# Designing a minibinder for a Haloarculaceae death domain-containing protein

The target was a death domain-containing protein from Haloarculaceae.

Target sequence: MDPLTPFDDDLIEQAAAEAGLDAVTLRERLVDHHDHAATTPGIDELVMEWRRFLPYEPLVERTADAYLLAVESSIWTEFGQQLSLSDTELRAIKSVHDAQARRVVDGSNFDGYDAMVLRR

Starting binder sequence: VPAFDGLSQMEIALAGKAAREMIMKYIREHGYLPPEVEEELYRQAAEIGKREYAEQMAARRNQ

A model of the two together, with the target as the first chain:
């Protein structure tokens, strides 16, 4: 399955244009983020263990295609560092995740956190 | 779990998986889980999570 299945194409195109990035590049960075989560240790395991051990509830919603998570900004910073993302790339990725999550659930579910969308 | 204090969120995911596997193995082999053993297994899991994450990051840098 395409790791970008949870994301609407128009949101990816809009975020790329706003950031001044090529849309193919942004899609590749979105796949890079997914692949990192999928190997560390795996999407289902990562969500399960975060739910067990984090001091807050990270799982906002579970759809047929995705987990919608509320995460501390430090986790996005950690991904950015591990994937060697530019500030522009990290902001663009985060904006796609945020916009997609807000299409599915009310944005108040993410107050104090950043949205993250992982394919299930 | 105090043993997981100071781990990053990615390290917690790996440590949690390791803890679950070790605890299940122990219960399968012994039929019960003493609290002092559970605490020790969580400490070991935290070290495993840190080590495995570092190894994955090192492997990624070499690709």
């Amino acid at each position: 399955m395409d790791p970008l299945t949870p994301f609407d194409d128009d949101l990816i195109e809009q975020a790329a244009a706003e950031a001044g990035l090529d849309a193919v590049t942004l899609r590749e960075r979105l796949v890079d983020h997914h692949d990192h989560a999928a190997t560390t240790p795996g999407i289902d395991e990562l969500v399960m263990e975060w739910r067990r051990f984090l001091p807050y509830e990270p799982l906002v919603e579970r759809t047929a295609d995705a987990y919608l998570l509320a995460v501390e900004s430090s986790i996005w910073t950690e991904f950015g560092q591990q994937l060697s993302l530019s500030d522009t790339e990290l902001r663009a990725i985060k904006s796609v995740h945020d916009a997609q999550a807000r299409r599915v659930v009310d944005g108040s579910n993410f107050d104090g956190y950043d949205a993250m969308v992982l394919r299930r | 779990v105090p043993a997981f204090d100071g781990l990053s969120q990615m390290e917690i995911a790996l440590a949690g998986k390791a803890a679950r596997e070790m605890i299940m193995k122990y219960i399968r082999e012994h039929g019960y889980l003493p609290p002092e053993v559970e605490e020790e297994l969580y400490r070991q899991a935290a070290e495993i999570g840190k080590r495995e994450y570092a190894e994955q990051m090192a492997a990624r840098r070499n690709q």

All structures were computed rather than measured, so every effect on binding should be read as a prediction.

## Contacts from both helices

The first candidate changed M to L at position 10, Y to V at 53 and R to E at 60. Benchmarked against the baseline (the best design so far, initially the starting binder), it ranked lower for predicted binding. In helix 1, L10 gained contacts but lost those methionine had made with target T40, L46 and I75. In helix 2, V53 lacked tyrosine's hydrogen bond to target E78, while position 60 remained peripheral. The shorter side chains probably filled the site less well, though their effects could not be separated.

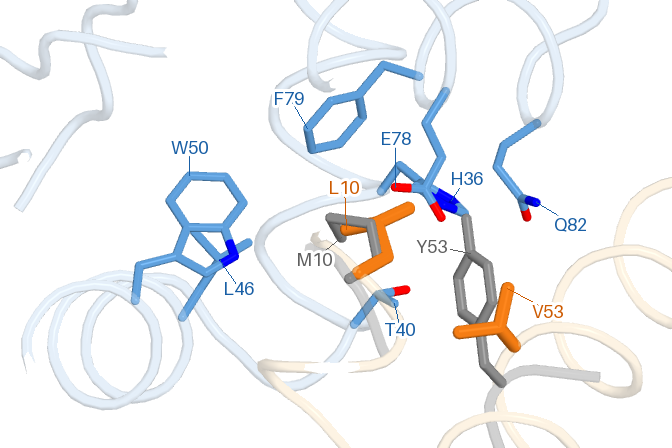
M to L at 10 and Y to V at 53 near target L46, E78 and F79, with old side chains gray, new ones orange and target residues blue. Throughout, dashed lines are the polar contacts of just the one model drawn; the text counts only contacts that most of the models share.

With G to D at position 16, R to L at 20 and Q to E at 56, the binder's hold was predicted to loosen greatly. No reliable complex emerged. Leucine could not reproduce the salt bridge from binder R20 to target E49, and D16 may have brought a repelling charge toward that glutamate. Binder Q56 had also hydrogen-bonded to target T40.

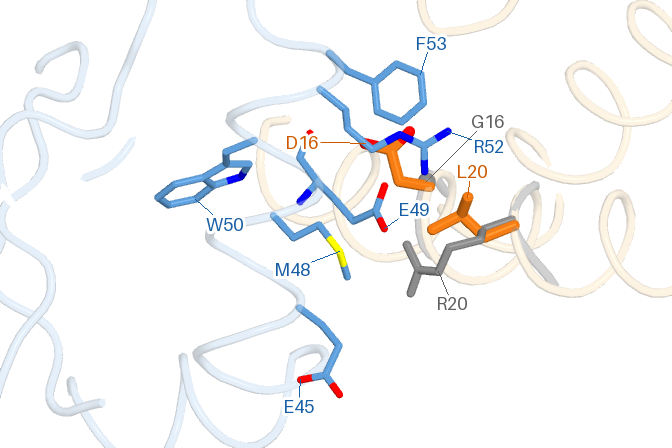
R to L at 20 and G to D at 16, overlaid on the earlier pose near target M48, E49 and R52.

## The middle of helix 1

In the model, L to V at position 14 left the binder about as sticky as before. Leucine had rested against target loop residues T40 and P41, which valine only grazed. That packing apparently contributed little, and the baseline kept leucine.

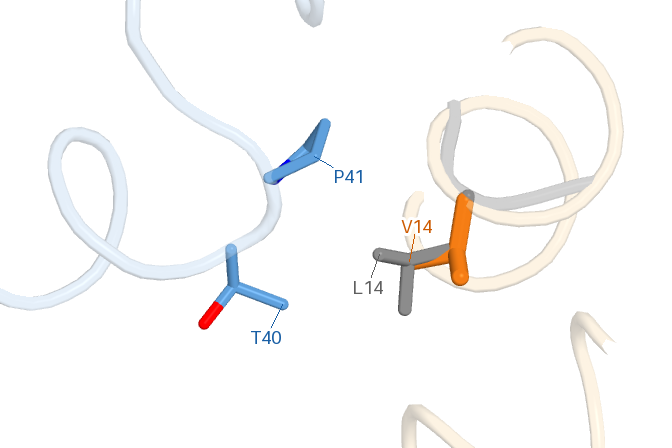
L to V at 14 beside target T40 and P41.

The candidate with G to S at position 16, R to F at 20 and Y to F at 53 had a far looser predicted grip. Its placement was uncertain. The substitutions removed the charge that paired with target E49 and the hydroxyl available to target E78, and added a side chain close to target F53. Any of these could have contributed.

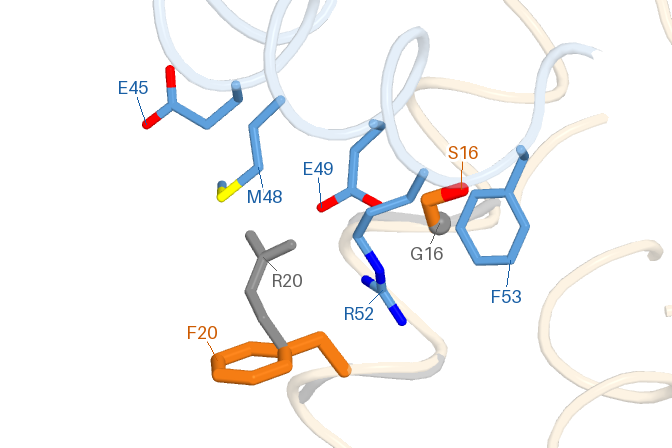
R to F at 20 and G to S at 16, overlaid on the earlier pose near target E49, R52 and F53.

Benchmarked against the baseline, G to N at position 16 alone ranked far lower for predicted binding. The model could not settle on a binding mode. Glycine had lightly brushed target E49, R52 and F53, suggesting a gap too narrow for a side chain. Crowding would also fit the candidates carrying aspartate or serine there.

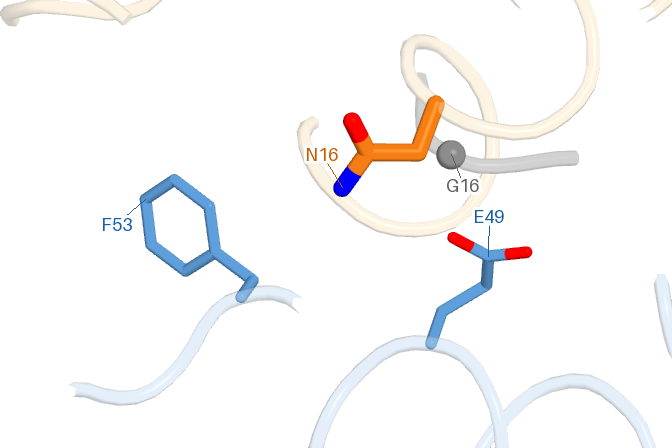
G to N at 16 beside target E49 and F53.

Given V to F at position 1, L to A at 14 and R to Y at 20, the hold was expected to loosen. Binder F1, in the N-terminal loop, met target F53 just as valine had. However, binder A14 hardly reached the target loop, and Y20 gave up both the salt bridge to target E49 and the contact with M48. These losses plausibly added up.

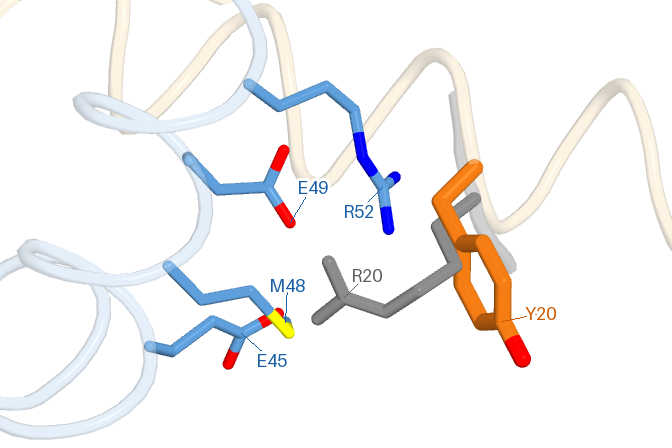
R to Y at 20 near target E45, M48, E49 and R52.

The substitution L to D at position 14 rendered the modelled binder much less sticky. No dependable pose was found. Since valine had been tolerated, the likelier problem was a negative charge against target T40 and P41, where shedding water would be costly.

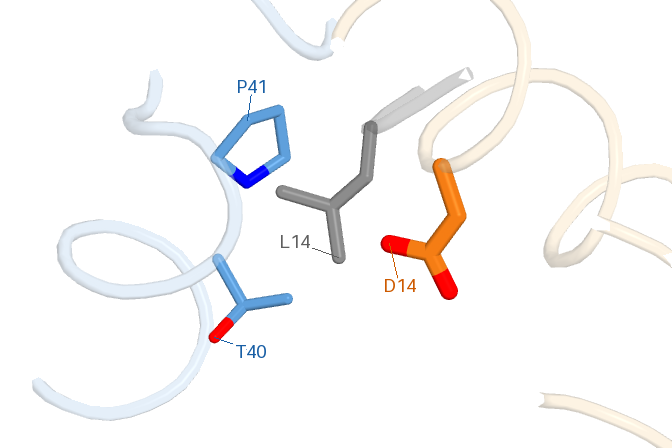
L to D at 14 beside target T40 and P41.

With I to P at position 12, the predicted grip was far looser than before. Isoleucine had leaned on target F53, but the new complex was too uncertain to interpret. Proline lacks the backbone hydrogen needed for helical bonding, so it may have distorted helix 1 as well as removing that contact.

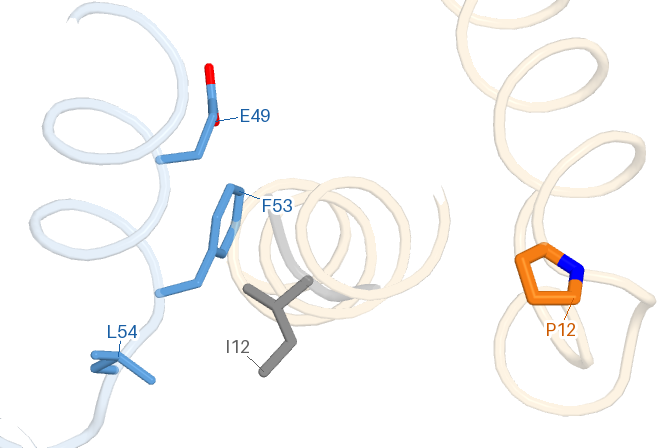
I to P at 12, overlaid on the earlier pose near target E49, F53 and L54.

Against the baseline, A to V at position 13 ranked lower for predicted binding. Alanine's methyl group had nestled against target P41 and L46. Branched valine was probably too bulky for that space, although its pose was unreliable.

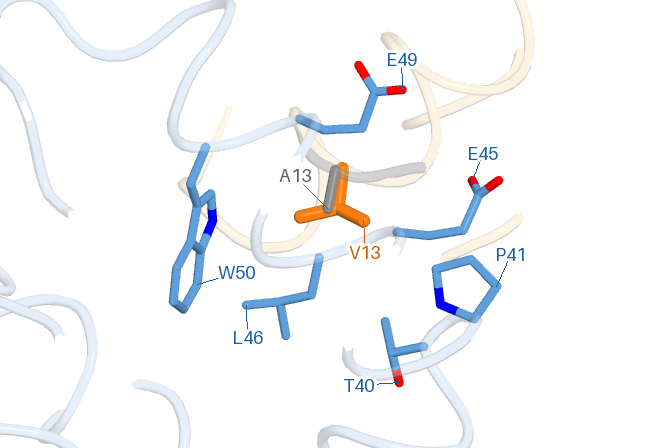
A to V at 13 among target P41, L46, E49 and W50.

Provided position 14 was changed from L to Y, the hold was predicted to tighten. Tyrosine preserved the packing against target T40 and P41 and added a hydrogen bond to the T40 backbone. A large, uncharged side chain with a polar tip apparently suited this loop. Elsewhere, binder R60 gained a hydrogen bond to the backbone of target D35, while binder S8 lost one to target E78. This candidate became the baseline.

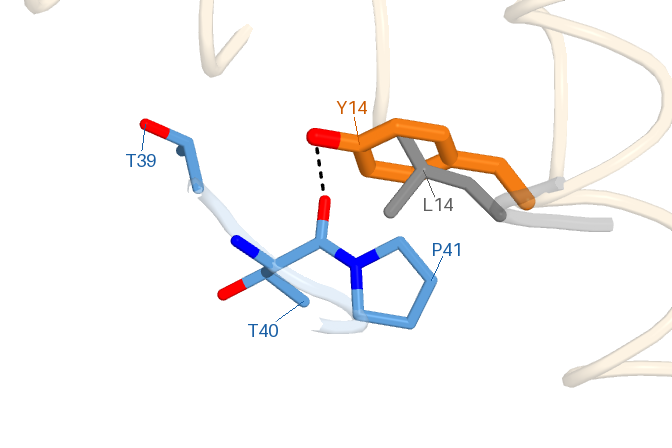
L to Y at 14 beside target T39, T40 and P41.

## The end of helix 2 and the N-terminal loop

In the prediction, R to L at position 61 made the binder neither appreciably more nor less sticky. Arginine had hydrogen-bonded to target Q82, which leucine scarcely reached. A bond so near the chain's end may have been worth little, and the baseline stood.

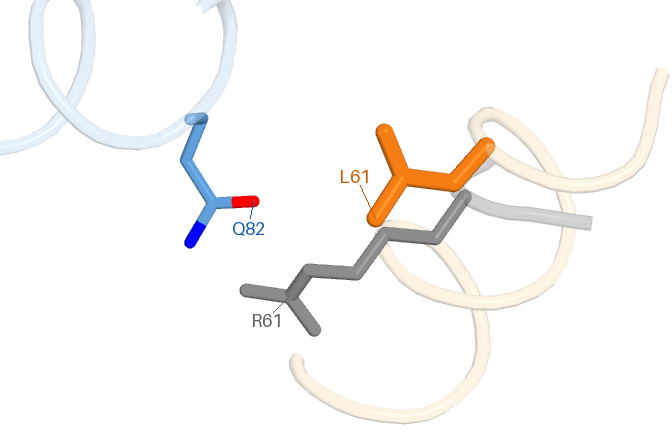
R to L at 61 beside target Q82.

The candidate combining F to L at position 4, K to M at 17 and Y to D at 53 had a much looser computed grip. It could not be placed with confidence. Binder F4 had contacted target F53, and binder K17 had lain along target P41 and E45. Losing an aromatic ring, losing a positive charge and bringing aspartate near target E78 were all possible causes.

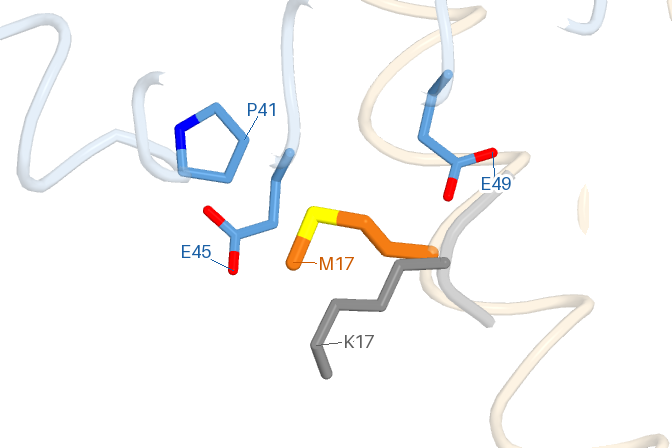
K to M at 17 near target P41, E45 and E49.

Compared with the baseline, F to Y at position 4 ranked far lower for predicted binding. A single added hydroxyl left the pose unresolved. The original contact with target F53 did not explain so large an effect, though this position may require a wholly nonpolar ring.

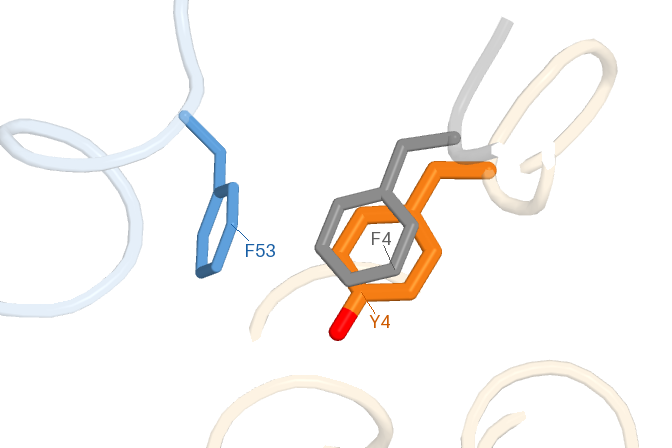
F to Y at 4 beside target F53.

With F to N at position 4, Y to D at 14 and R to K at 61, the hold was expected to loosen sharply. No credible complex formed. The rings facing target F53 and T40 were both gone, whereas lysine retained the charge near target Q82. Aspartate at 14 had already been damaging alone, but its share here was unknown.

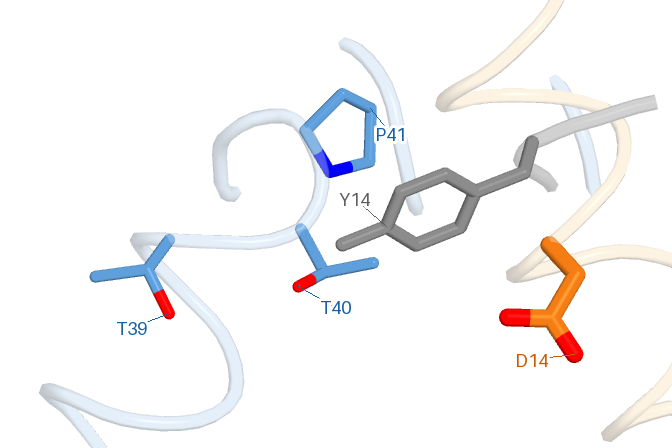
Y to D at 14 beside target T39, T40 and P41.

The substitution R to Y at position 60 left the modelled binder roughly as sticky as the baseline. Arginine's hydrogen bonds to target T39 and the D35 backbone gave way to packing against target L83. The exchange appeared even, and arginine was retained.

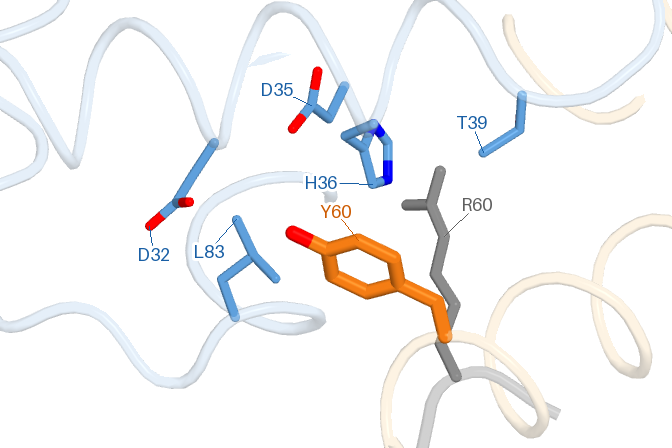
R to Y at 60 near target D35, T39 and L83.

With only F to N at position 4, the predicted grip was far looser. Again the pose was undetermined. Small, polar asparagine presumably could not replace phenylalanine against target F53, consistent with the poor showing of every other replacement at this position.

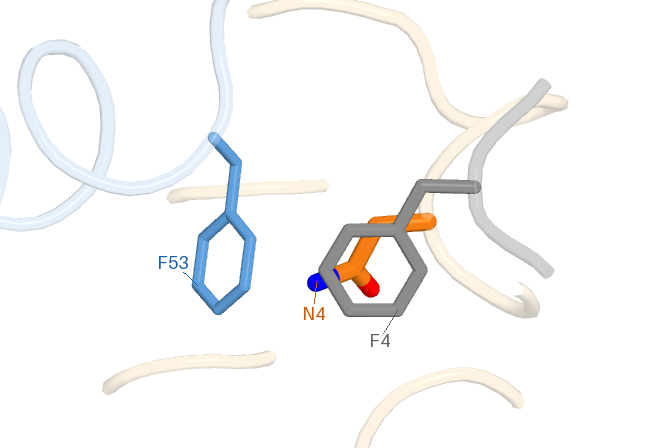
F to N at 4 beside target F53.

## The first turns of helix 1

Benchmarked against the baseline, the candidate with Q to A at position 9, M to L at 22 and M to E at 57 ranked far higher for predicted binding. Binder A9 lost glutamine's contacts with target L54 and E72, but stayed against W50 and I75, kept its backbone hydrogen bond to W50 and added one to E78. Binder M10 gained contact with target A37 and F79, and binder Y53 shifted its hydrogen bond from target E78 to Q82.

Alanine may have let helix 1 sit more snugly, but no substitution was tested alone. Position 22, further along that helix, made no lasting target contact, and binder E57 in helix 2 only skimmed target H36 and Q82, where methionine had packed. All three substitutions entered the baseline.

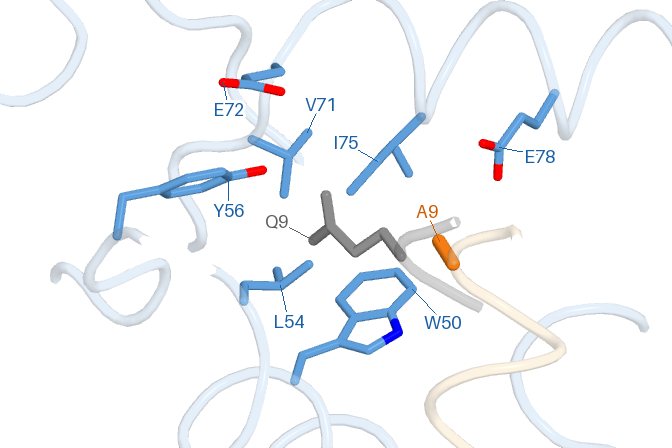
Q to A at 9 near target W50, L54, I75 and E78.

Given I to S at position 12, A to G at 13 and Q to K at 56, the hold was predicted to loosen greatly. The model offered no trustworthy pose. Serine and glycine removed nonpolar surface facing target F53, P41 and L46 and may have weakened the helix, while lysine added charge near target T39. The baseline was unchanged.

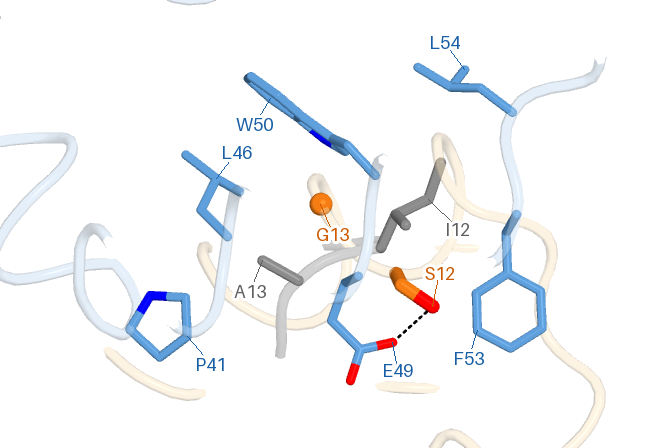
I to S at 12 and A to G at 13, overlaid on the earlier pose near target P41, L46 and F53.

## What the target wants from a binder

The best design carried A9, Y14, L22 and E57. It had a confidently modelled interface and far better predicted binding than the starting binder.

Final binder sequence: VPAFDGLSAMEIAYAGKAARELIMKYIREHGYLPPEVEEELYRQAAEIGKREYAEQEAARRNQ

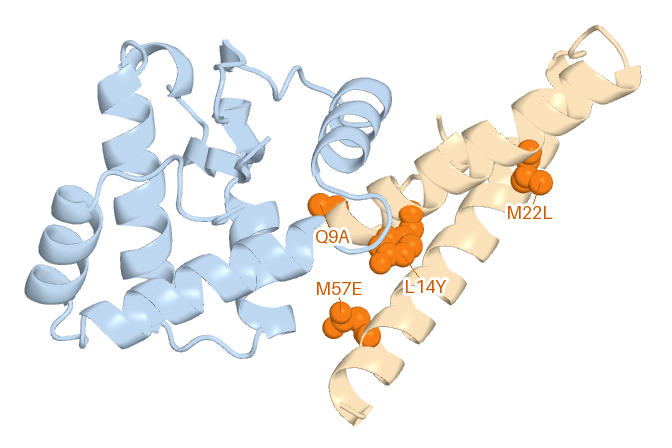
The final complex, with the target pale blue, the binder pale orange and side chains that differ from the start as orange spheres.

The predictions favored a close-fitting helix 1, with glycine at binder position 16, alanine at 13 and, less certainly, alanine at 9. Target F53 was best served by nonpolar neighbors, notably binder F4 and I12, while binder M10 reached target L46 and F79. The target loop around T40 favored tyrosine at 14, which offered both packing and hydrogen bonding.

Binder K17 and R20 complemented the acidic patch at target E45 and E49, and binder Y53 hydrogen-bonded to target H36 and Q82. These residues and M10 appeared worth keeping, although they were only changed in combinations. Binder positions 60 and 61 tolerated the uncharged replacements tried.

The predictions argued against polar groups at binder position 4, proline at 12, extra bulk at 13 or 16, and a negative charge at 14.